# Minibinder design against a TssQ family lipoprotein

The target was a TssQ family T6SS-associated lipoprotein from Gammaproteobacteria.

Target sequence: MVSKKIAVSPVRGARLALVFAFTALLGACAANKPKPVAAPPPDPAEVARQQAEARGKEMLAKGVGEYEAGSYAQAEATLLSPDIWAASDTVKIAALKHLAFTYCVTERPALCRQSFERALQLDPNFDLTPAEHNHPLWGPEFKYAKQTQ

Starting binder sequence: SEEERRREARRAYVKGQRAFAAEAKKKGRSPGKALSEHTAERDAFFRKYLGKDADPYEKIKKILLKR

The two are predicted to dock like this:
Amino acid sequence: MVSKKIAVSPVRGARLALVFAFTALLGACAANKPKPVAAPPPDPAEVARQQAEARGKEMLAKGVGEYEAGSYAQAEATLLSPDIWAASDTVKIAALKHLAFTYCVTERPALCRQSFERALQLDPNFDLTPAEHNHPLWGPEFKYAKQTQ
Amino acid sequence: SEEERRREARRAYVKGQRAFAAEAKKKGRSPGKALSEHTAERDAFFRKYLGKDADPYEKIKKILLKR
């Protein structure tokens, strides 16, 4: 009972589009305009460091988000990612802080303390914020880690 | 022993944290952020959660914070 619609192939050739390529010749007025001096290409080693930092920051944000959602097993796995340990000390320290929080709230105080110790080894001035200080689960482990540096 | 008292206090505190995090989630708040950054609200919740007086909660905090 239902006839298929006949397919209509529109005859739309791109054959006519080539006529105005000549307009590029009018754009060749570079002789009268100063051009900005091109910056030298970035050092390949610096590009590699910047890419590693970007991957580390992305992984850190994911792990922090998982901790904030209460997904502690996922946060632990994410915050142990090699991408974090290939990044800057700033990224590593933030990851170690949230690992410590994750371990302490899941009844693993020794791993919590070890994570704080590693953060303090990277930066002896690392500290918790006033809102984070004196937390009964991780406050004592952080105090211990500072005393044993 | 002192280590046994600390372990029991830690376990009791973790139970209260689970209840607090569940309440935060019901209110549409981040459970982990609530645990980290809302000290006064957390303390008020624990006083209610652990009983009608603050003495059990203050004992648990003293045991844990003594290090």
């Amino acid at each position: 009972m239902v006839s298929k619609k006949i397919a209509v192939s529109p005859v739309r050739g791109a054959r006519l589009a080539l006529v105005f390529a000549f307009t590029a010749l009018l754009g060749a007025c570079a002789a009268n305009k100063p051009k900005p001096v091109a910056a030298p290409p970035p050092d390949p080693a610096e590009v590699a460091r910047q890419q590693a930092e970007a991957r580390g920051k992305e992984m850190l944000a994911k792990g922090v988000g998982e901790y904030e959602a209460g997904s502690y097993a996922q946060a632990e796995a994410t915050l142990l990612s090699p991408d974090i340990w290939a990044a800057s000390d700033t990224v590593k320290i933030a990851a170690l802080k949230h690992l410590a929080f994750t371990y302490c709230v899941t009844e693993r105080p020794a791993l919590c303390r070890q994570s704080f110790e590693r953060a303090l080894q990277l930066d002896p001035n690392f500290d918790l914020t006033p809102a984070e200080h004196n937390h009964p689960l991780w406050g004592p482990e952080f105090k211990y880690a500072k005393q044993t540096q | 022993s002192e280590e046994e008292r600390r372990r029991e206090a830690r376990r009791a505190y973790v139970k209260g944290q689970r209840a607090f995090a569940a309440e935060a989630k019901k209110k549409g708040r981040s459970p982990g952020k609530a645990l980290s950054e809302h000290t006064a609200e957390r303390d008020a919740f624990f006083r209610k959660y652990l009983g009608k007086d603050a003495d059990p909660y203050e004992k648990i905090k003293k045991i844990l914070l003594k290090r």

All complex structures were predicted, and effects on binding were computed from them rather than measured.

Trial 1. In the Gly32Val and Arg42Ser variant, binding was predicted to be far weaker than in the starting design. Gly32, in binder helix 2, had made a backbone-to-backbone hydrogen bond with target Glu68, while Arg42, in helix 3, had only grazed target His135 and Pro136. The variant could not be placed reliably on the target. A branched valine may not fit where two backbones approach so closely, although its effect was not separated from that of Arg42Ser.

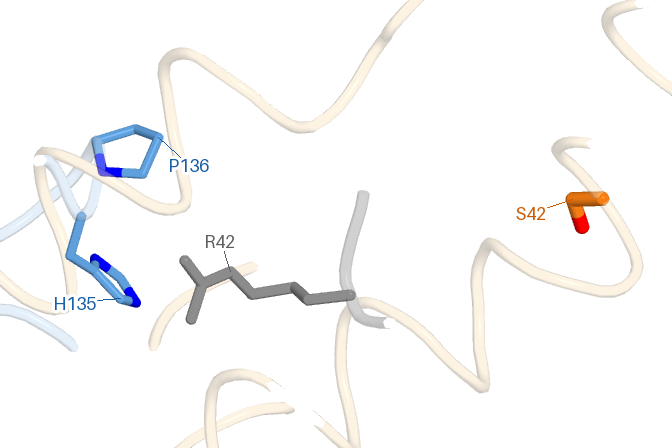
Arg42Ser overlaid on the earlier pose, with the old side chain gray, the new one orange and target His135 and Pro136 blue. Each close-up shows one of several predicted models, with close polar atoms joined by dashes; the discussion ignores those that don't recur across predictions.

Trial 2. There was reason to expect that Arg10Asn with Leu64Phe made binding much weaker. In the starting binder, Arg10 in helix 1 lay against target Pro109, and Leu64 in helix 4 against target Pro136. No dependable complex emerged for the variant. Asparagine may have been too short to reach one proline, or phenylalanine too bulky to sit against the other.

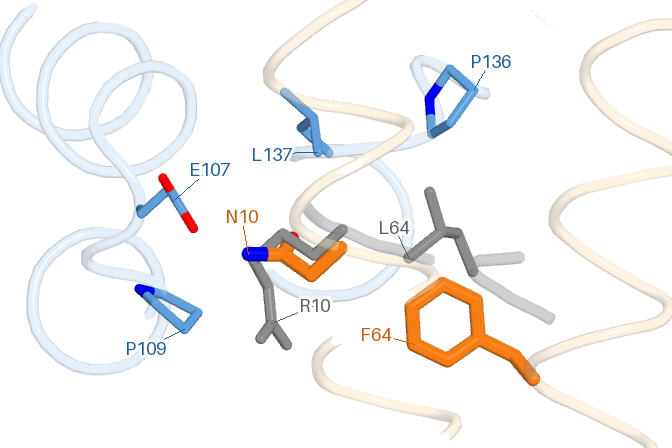
Arg10Asn and Leu64Phe overlaid on the earlier pose, with target Glu107, Pro109, Pro136 and Leu137.

Trial 3. For the Gly16Ala and Glu37Ser variant, the modelled interface bound worse. Binder position 16, in helix 1, had no consistent target contact in either form, and loop position 37 brushed target Ala131 both before and after. Elsewhere, binder Gln17 gained packing against target Val105, while binder Arg10 lost its contact with target Pro109. This suggested a small shift of helix 1, though neither mutation could be singled out as the cause.

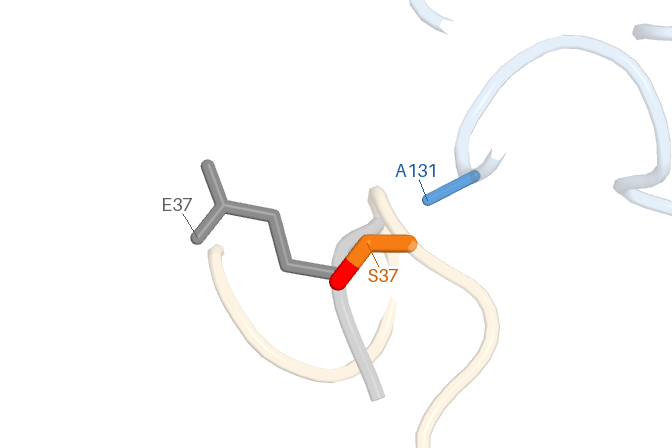
Glu37Ser beside target Ala131.

Trial 4. For the binder carrying Arg6Val and Gln17His, both in helix 1, predicted association was disfavored relative to the best design so far. Valine gave up the marginal contact of Arg6 with target Pro140 and Glu141. Histidine kept the glutamine's hydrogen bond to target His135 and its packing on Leu137, and added packing on Val105 and His135. The contacts did not readily explain the decline.

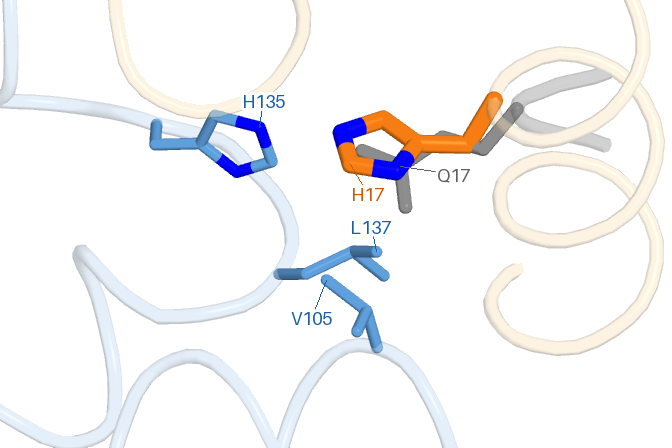
Gln17His with target Val105, His135 and Leu137.

Trial 5. With Tyr13Phe and Ser30Thr, the computed strength of binding shrank sharply. Tyr13, in binder helix 1, had rested on target Pro136 and Leu137. Ser30, in the loop before helix 2, had packed against target Glu68 and hydrogen-bonded to its backbone. Although the mutations only removed a hydroxyl and added a methyl, the binder's position became uncertain. The tyrosine hydroxyl may have mattered, or threonine may have crowded the loop.

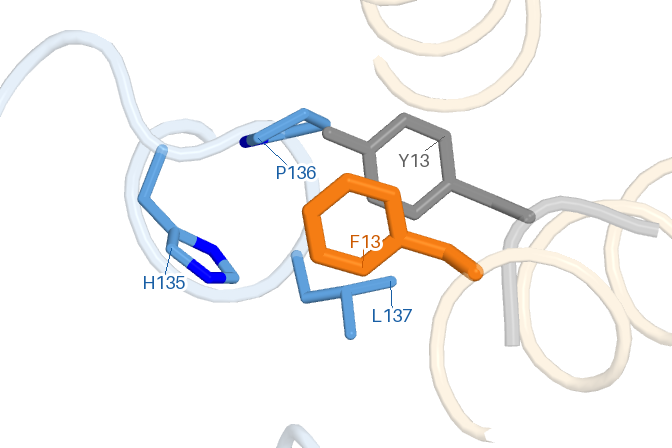
Tyr13Phe with target His135, Pro136 and Leu137.

Trial 6. In the Arg11Met variant, the predicted hold on the target was weaker than in the best design so far. This helix 1 position made only glancing contact with target Glu107, whether as arginine or methionine. Methionine is also long but carries no charge, so the likely loss was electrostatic attraction to the glutamate, which can act without close packing.

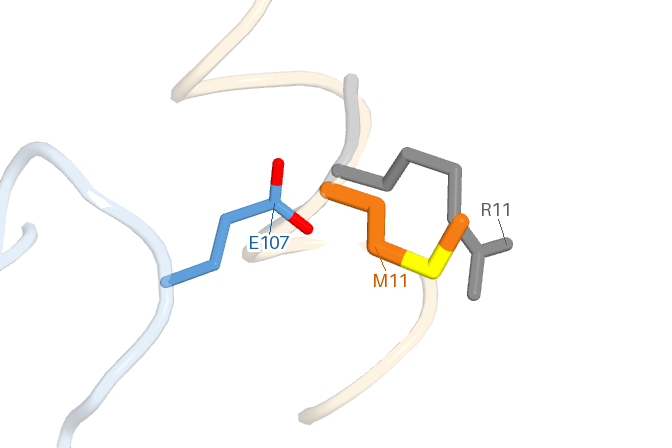
Arg11Met beside target Glu107.

Trial 7. Leu65Gln was expected to make binding weaker. Leu65, in binder helix 4, had packed against target Pro136 and Pro140, whereas glutamine only skimmed Pro140. Binder Val14 also lost its packing on target Leu137. Proline rings offer a nonpolar surface, which probably suited leucine better than a polar amide.

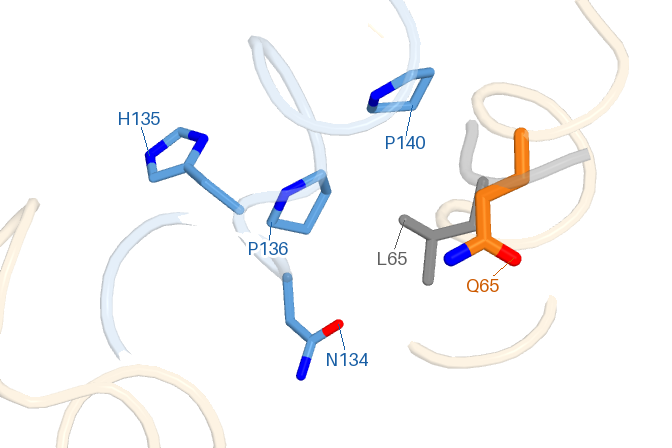
Leu65Gln with target Asn134, His135, Pro136 and Pro140.

Trial 8. For the Val14Leu and Gly32Tyr variant, the interface was predicted to bind far worse. Val14, in binder helix 1, had sat against target Glu107 and Leu137, and binder Gly32 had bonded to the backbone of target Glu68. The variant had no trustworthy bound arrangement. As in trial 1, the result fitted a lack of room for a side chain at position 32, but again a second mutation could have contributed.

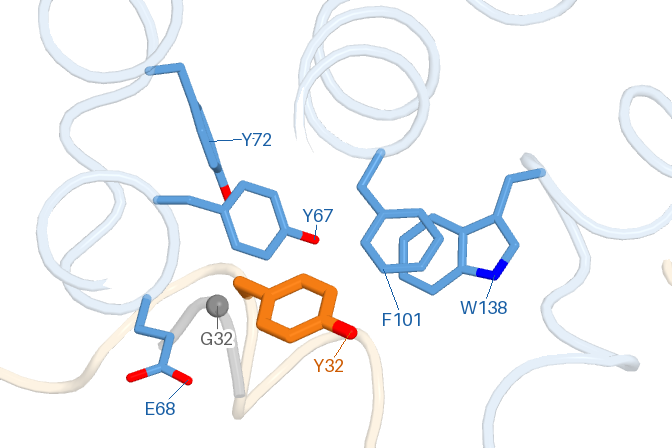
Gly32Tyr with target Tyr67, Glu68, Tyr72, Phe101 and Trp138.

Trial 9. For the binder carrying Arg10Asp and Arg11Glu, modelled association was strongly disfavored relative to the best design so far. The arginines had faced target Pro109 and Glu107, respectively, and the new complex was too uncertain for contacts to be assigned. Reversing both charges on this part of helix 1 plausibly turned attraction to Glu107 into repulsion.

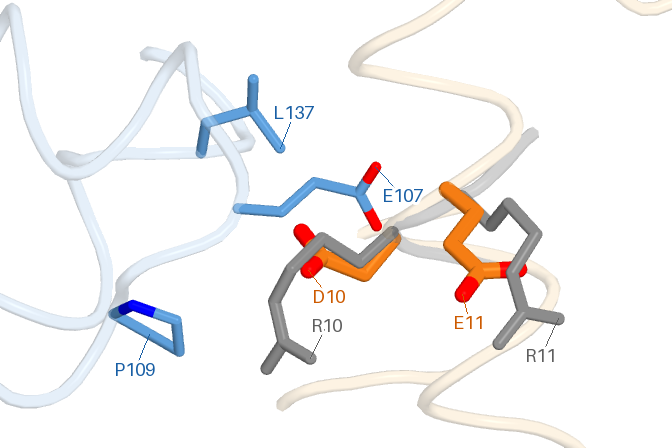
Arg10Asp and Arg11Glu overlaid on the earlier pose, with target Glu107, Pro109 and Leu137.

Trial 10. With Arg10Tyr and Arg11Asp, predicted binding strength fell steeply. Again the binder found no convincing placement. Tyrosine can in principle stack on a proline such as target Pro109, but the pair still removed both positive charges and put an acid at the position facing target Glu107. Together with trials 6 and 9, this suggested a preference for basic side chains here.

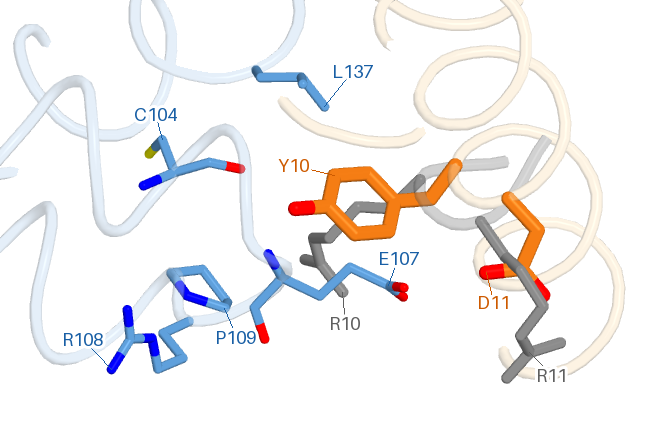
Arg10Tyr and Arg11Asp overlaid on the earlier pose, with target Glu107, Arg108, Pro109 and Leu137.

Trial 11. In the Leu35Ala and Arg42Lys variant, predicted binding was stronger than in the best design so far, until then the starting sequence. Position 35, in binder helix 2, kept its backbone hydrogen bond to target His135, an interaction that needs no large side chain. Binder Lys42 still grazed His135 but no longer reached target Pro136. A smaller residue at 35 may have let the helix settle more easily, but the contacts showed no clear cause. Both mutations were carried forward.

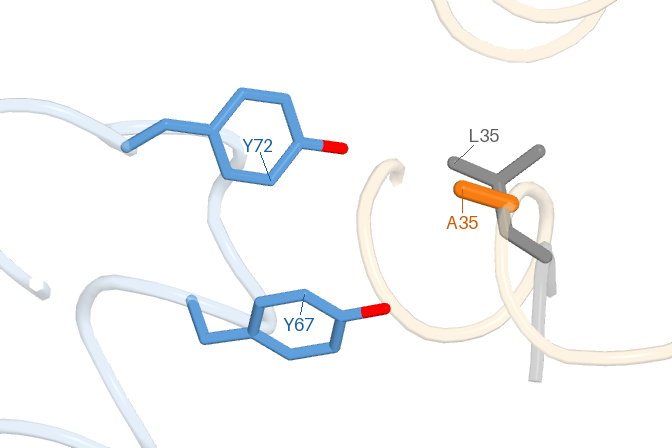
Leu35Ala with target Tyr67 and Tyr72.

Trial 12. There was reason to expect that adding Ser36Gly and Leu64Phe made binding much weaker. Ser36, in binder helix 2, had hydrogen-bonded to target Tyr67 and packed against Trp138, while binder Leu64 had met target Pro136. How the variant sat on the target was unresolved. Glycine lacks the hydroxyl and tends to destabilize helices, but Leu64Phe had also been part of the large loss in trial 2, so either could have been responsible.

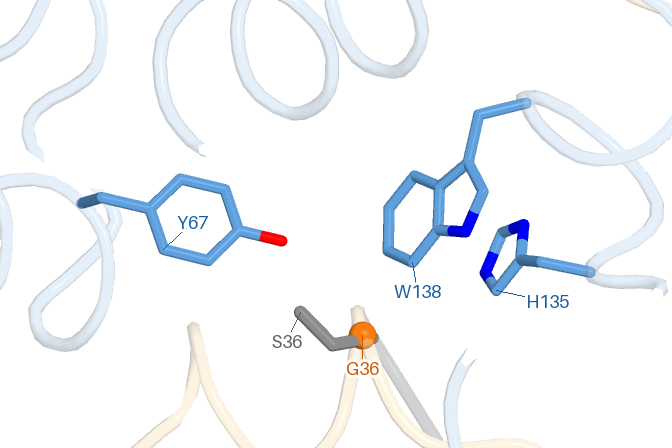
Ser36Gly with target Tyr67, His135 and Trp138.

Trial 13. For the Ser36Thr and Phe46Met variant, the modelled interface bound better. Threonine preserved both the hydrogen bond to target Tyr67 and the packing on Trp138, and its extra methyl may have fitted more snugly against the tryptophan ring. Position 46, in binder helix 3, had no lasting target contact before or after, although it could have acted through the binder's own fold. Both mutations were kept.

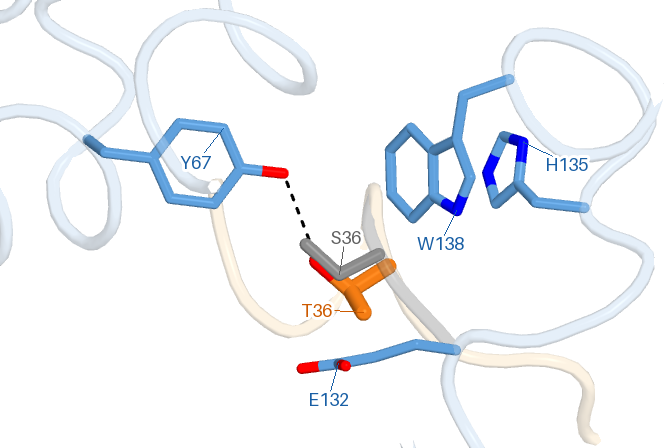
Ser36Thr with target Tyr67, Glu132, His135 and Trp138.

Trial 14. For the binder carrying Pro56Asn, predicted association was favored over the best design so far. Neither residue at this helix 4 position made regular contact with the target, and binder Arg67 lost its salt bridge with target Glu141, so the contacts did not account for the gain. Replacing the rigid proline may have let the helix adjust its position. The mutation was carried forward.

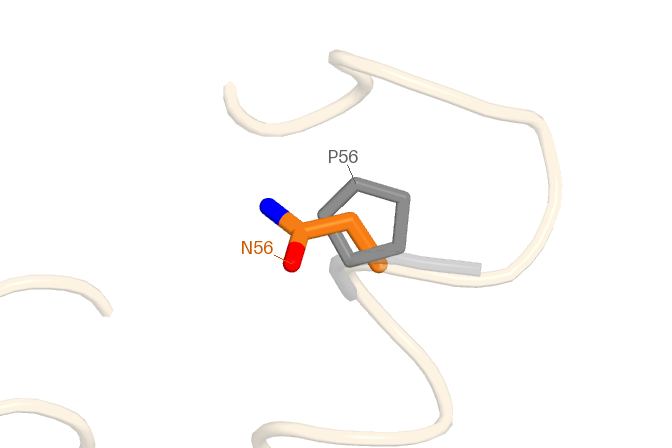
Pro56Asn, with no target residue near enough to be drawn.

Trial 15. With Val14His, the computed strength of binding shrank. Histidine kept the valine's contacts with target Glu107 and Leu137 and added Val105, while binder Arg18 gained a salt bridge to Glu107. However, binder Arg11 lost the packing and salt bridge that it had by then established with Glu107, and binder His38 lost its packing on target Pro136. The larger ring appeared to rearrange the interface, trading existing contacts for less useful ones.

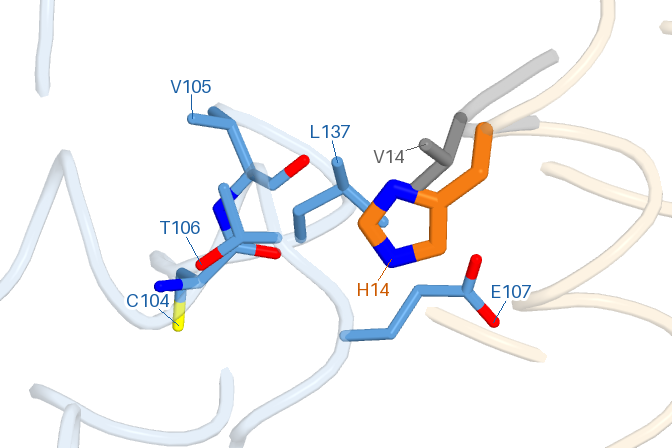
Val14His with target Cys104, Val105, Thr106, Glu107 and Leu137.

Trial 16. In the Arg18Lys and Leu64Ile variant, binding was predicted to be far weaker than in the best design so far. Arg18, in binder helix 1, had lightly touched target Val105 and Thr106, whereas lysine held no consistent contact. Isoleucine still packed on target Pro136, but binder His38 lost its contact there, and binder Arg10 gained one with target Leu137. These modest changes did not explain so large a drop, though the different branching of isoleucine may have disturbed the fit around Pro136.

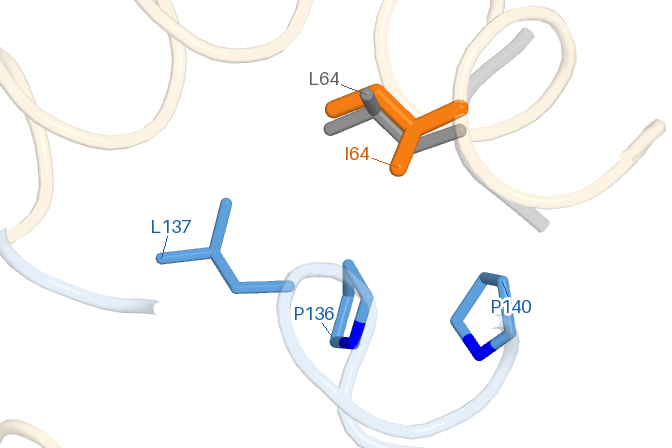
Leu64Ile with target Pro136, Leu137 and Pro140.

The best design overall came from trial 14 and carried Leu35Ala, Ser36Thr, Arg42Lys, Phe46Met and Pro56Asn. It was predicted to bind far better than the starting design, and its interface was modelled with confidence.

Final binder sequence: SEEERRREARRAYVKGQRAFAAEAKKKGRSPGKAATEHTAEKDAFMRKYLGKDADNYEKIKKILLKR

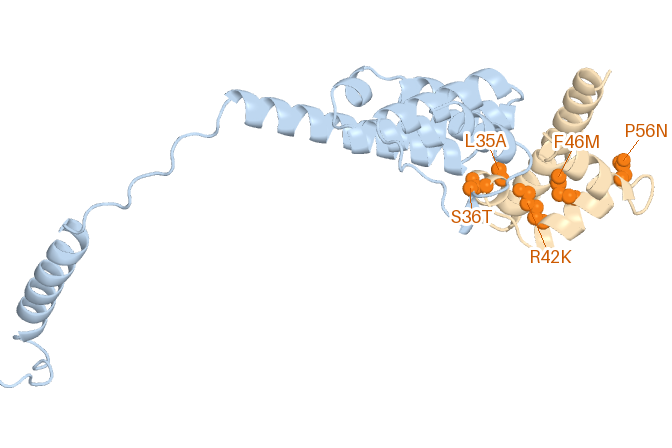
The whole final complex, with the target pale blue, the binder pale orange and side chains that differ from the start as orange spheres.

The predictions favored a binder that covered the target's nonpolar Pro136, Leu137 and Pro140 with aromatic and aliphatic side chains: Tyr13, Val14, Leu64 and Leu65, supported by His38 and Lys61. Beside this patch, they favored long, basic residues, with binder Arg10 lying on target Pro109 and binder Arg11 pairing with target Glu107.

In and just before helix 2, the preferred binder residues were small. Ser30 and Gly32 hydrogen-bonded to the backbone of target Glu68, and Thr36 offered a hydroxyl to target Tyr67 while resting on Trp138. Target His135 was held by hydrogen bonds from binder Gln17 and the backbone of Ala35. Away from the interface, asparagine was preferred to proline at binder position 56.

The clearest binder changes to avoid, each tested alone, were an uncharged methionine at 11, a bulkier histidine at 14 and a polar glutamine at 65. Acids at 10 or 11, a side chain at 32, glycine at 36, Tyr13Phe with Ser30Thr, and every tested replacement of Arg10 or Leu64 came with large predicted losses, but these were tried only in pairs, so their individual costs remained uncertain.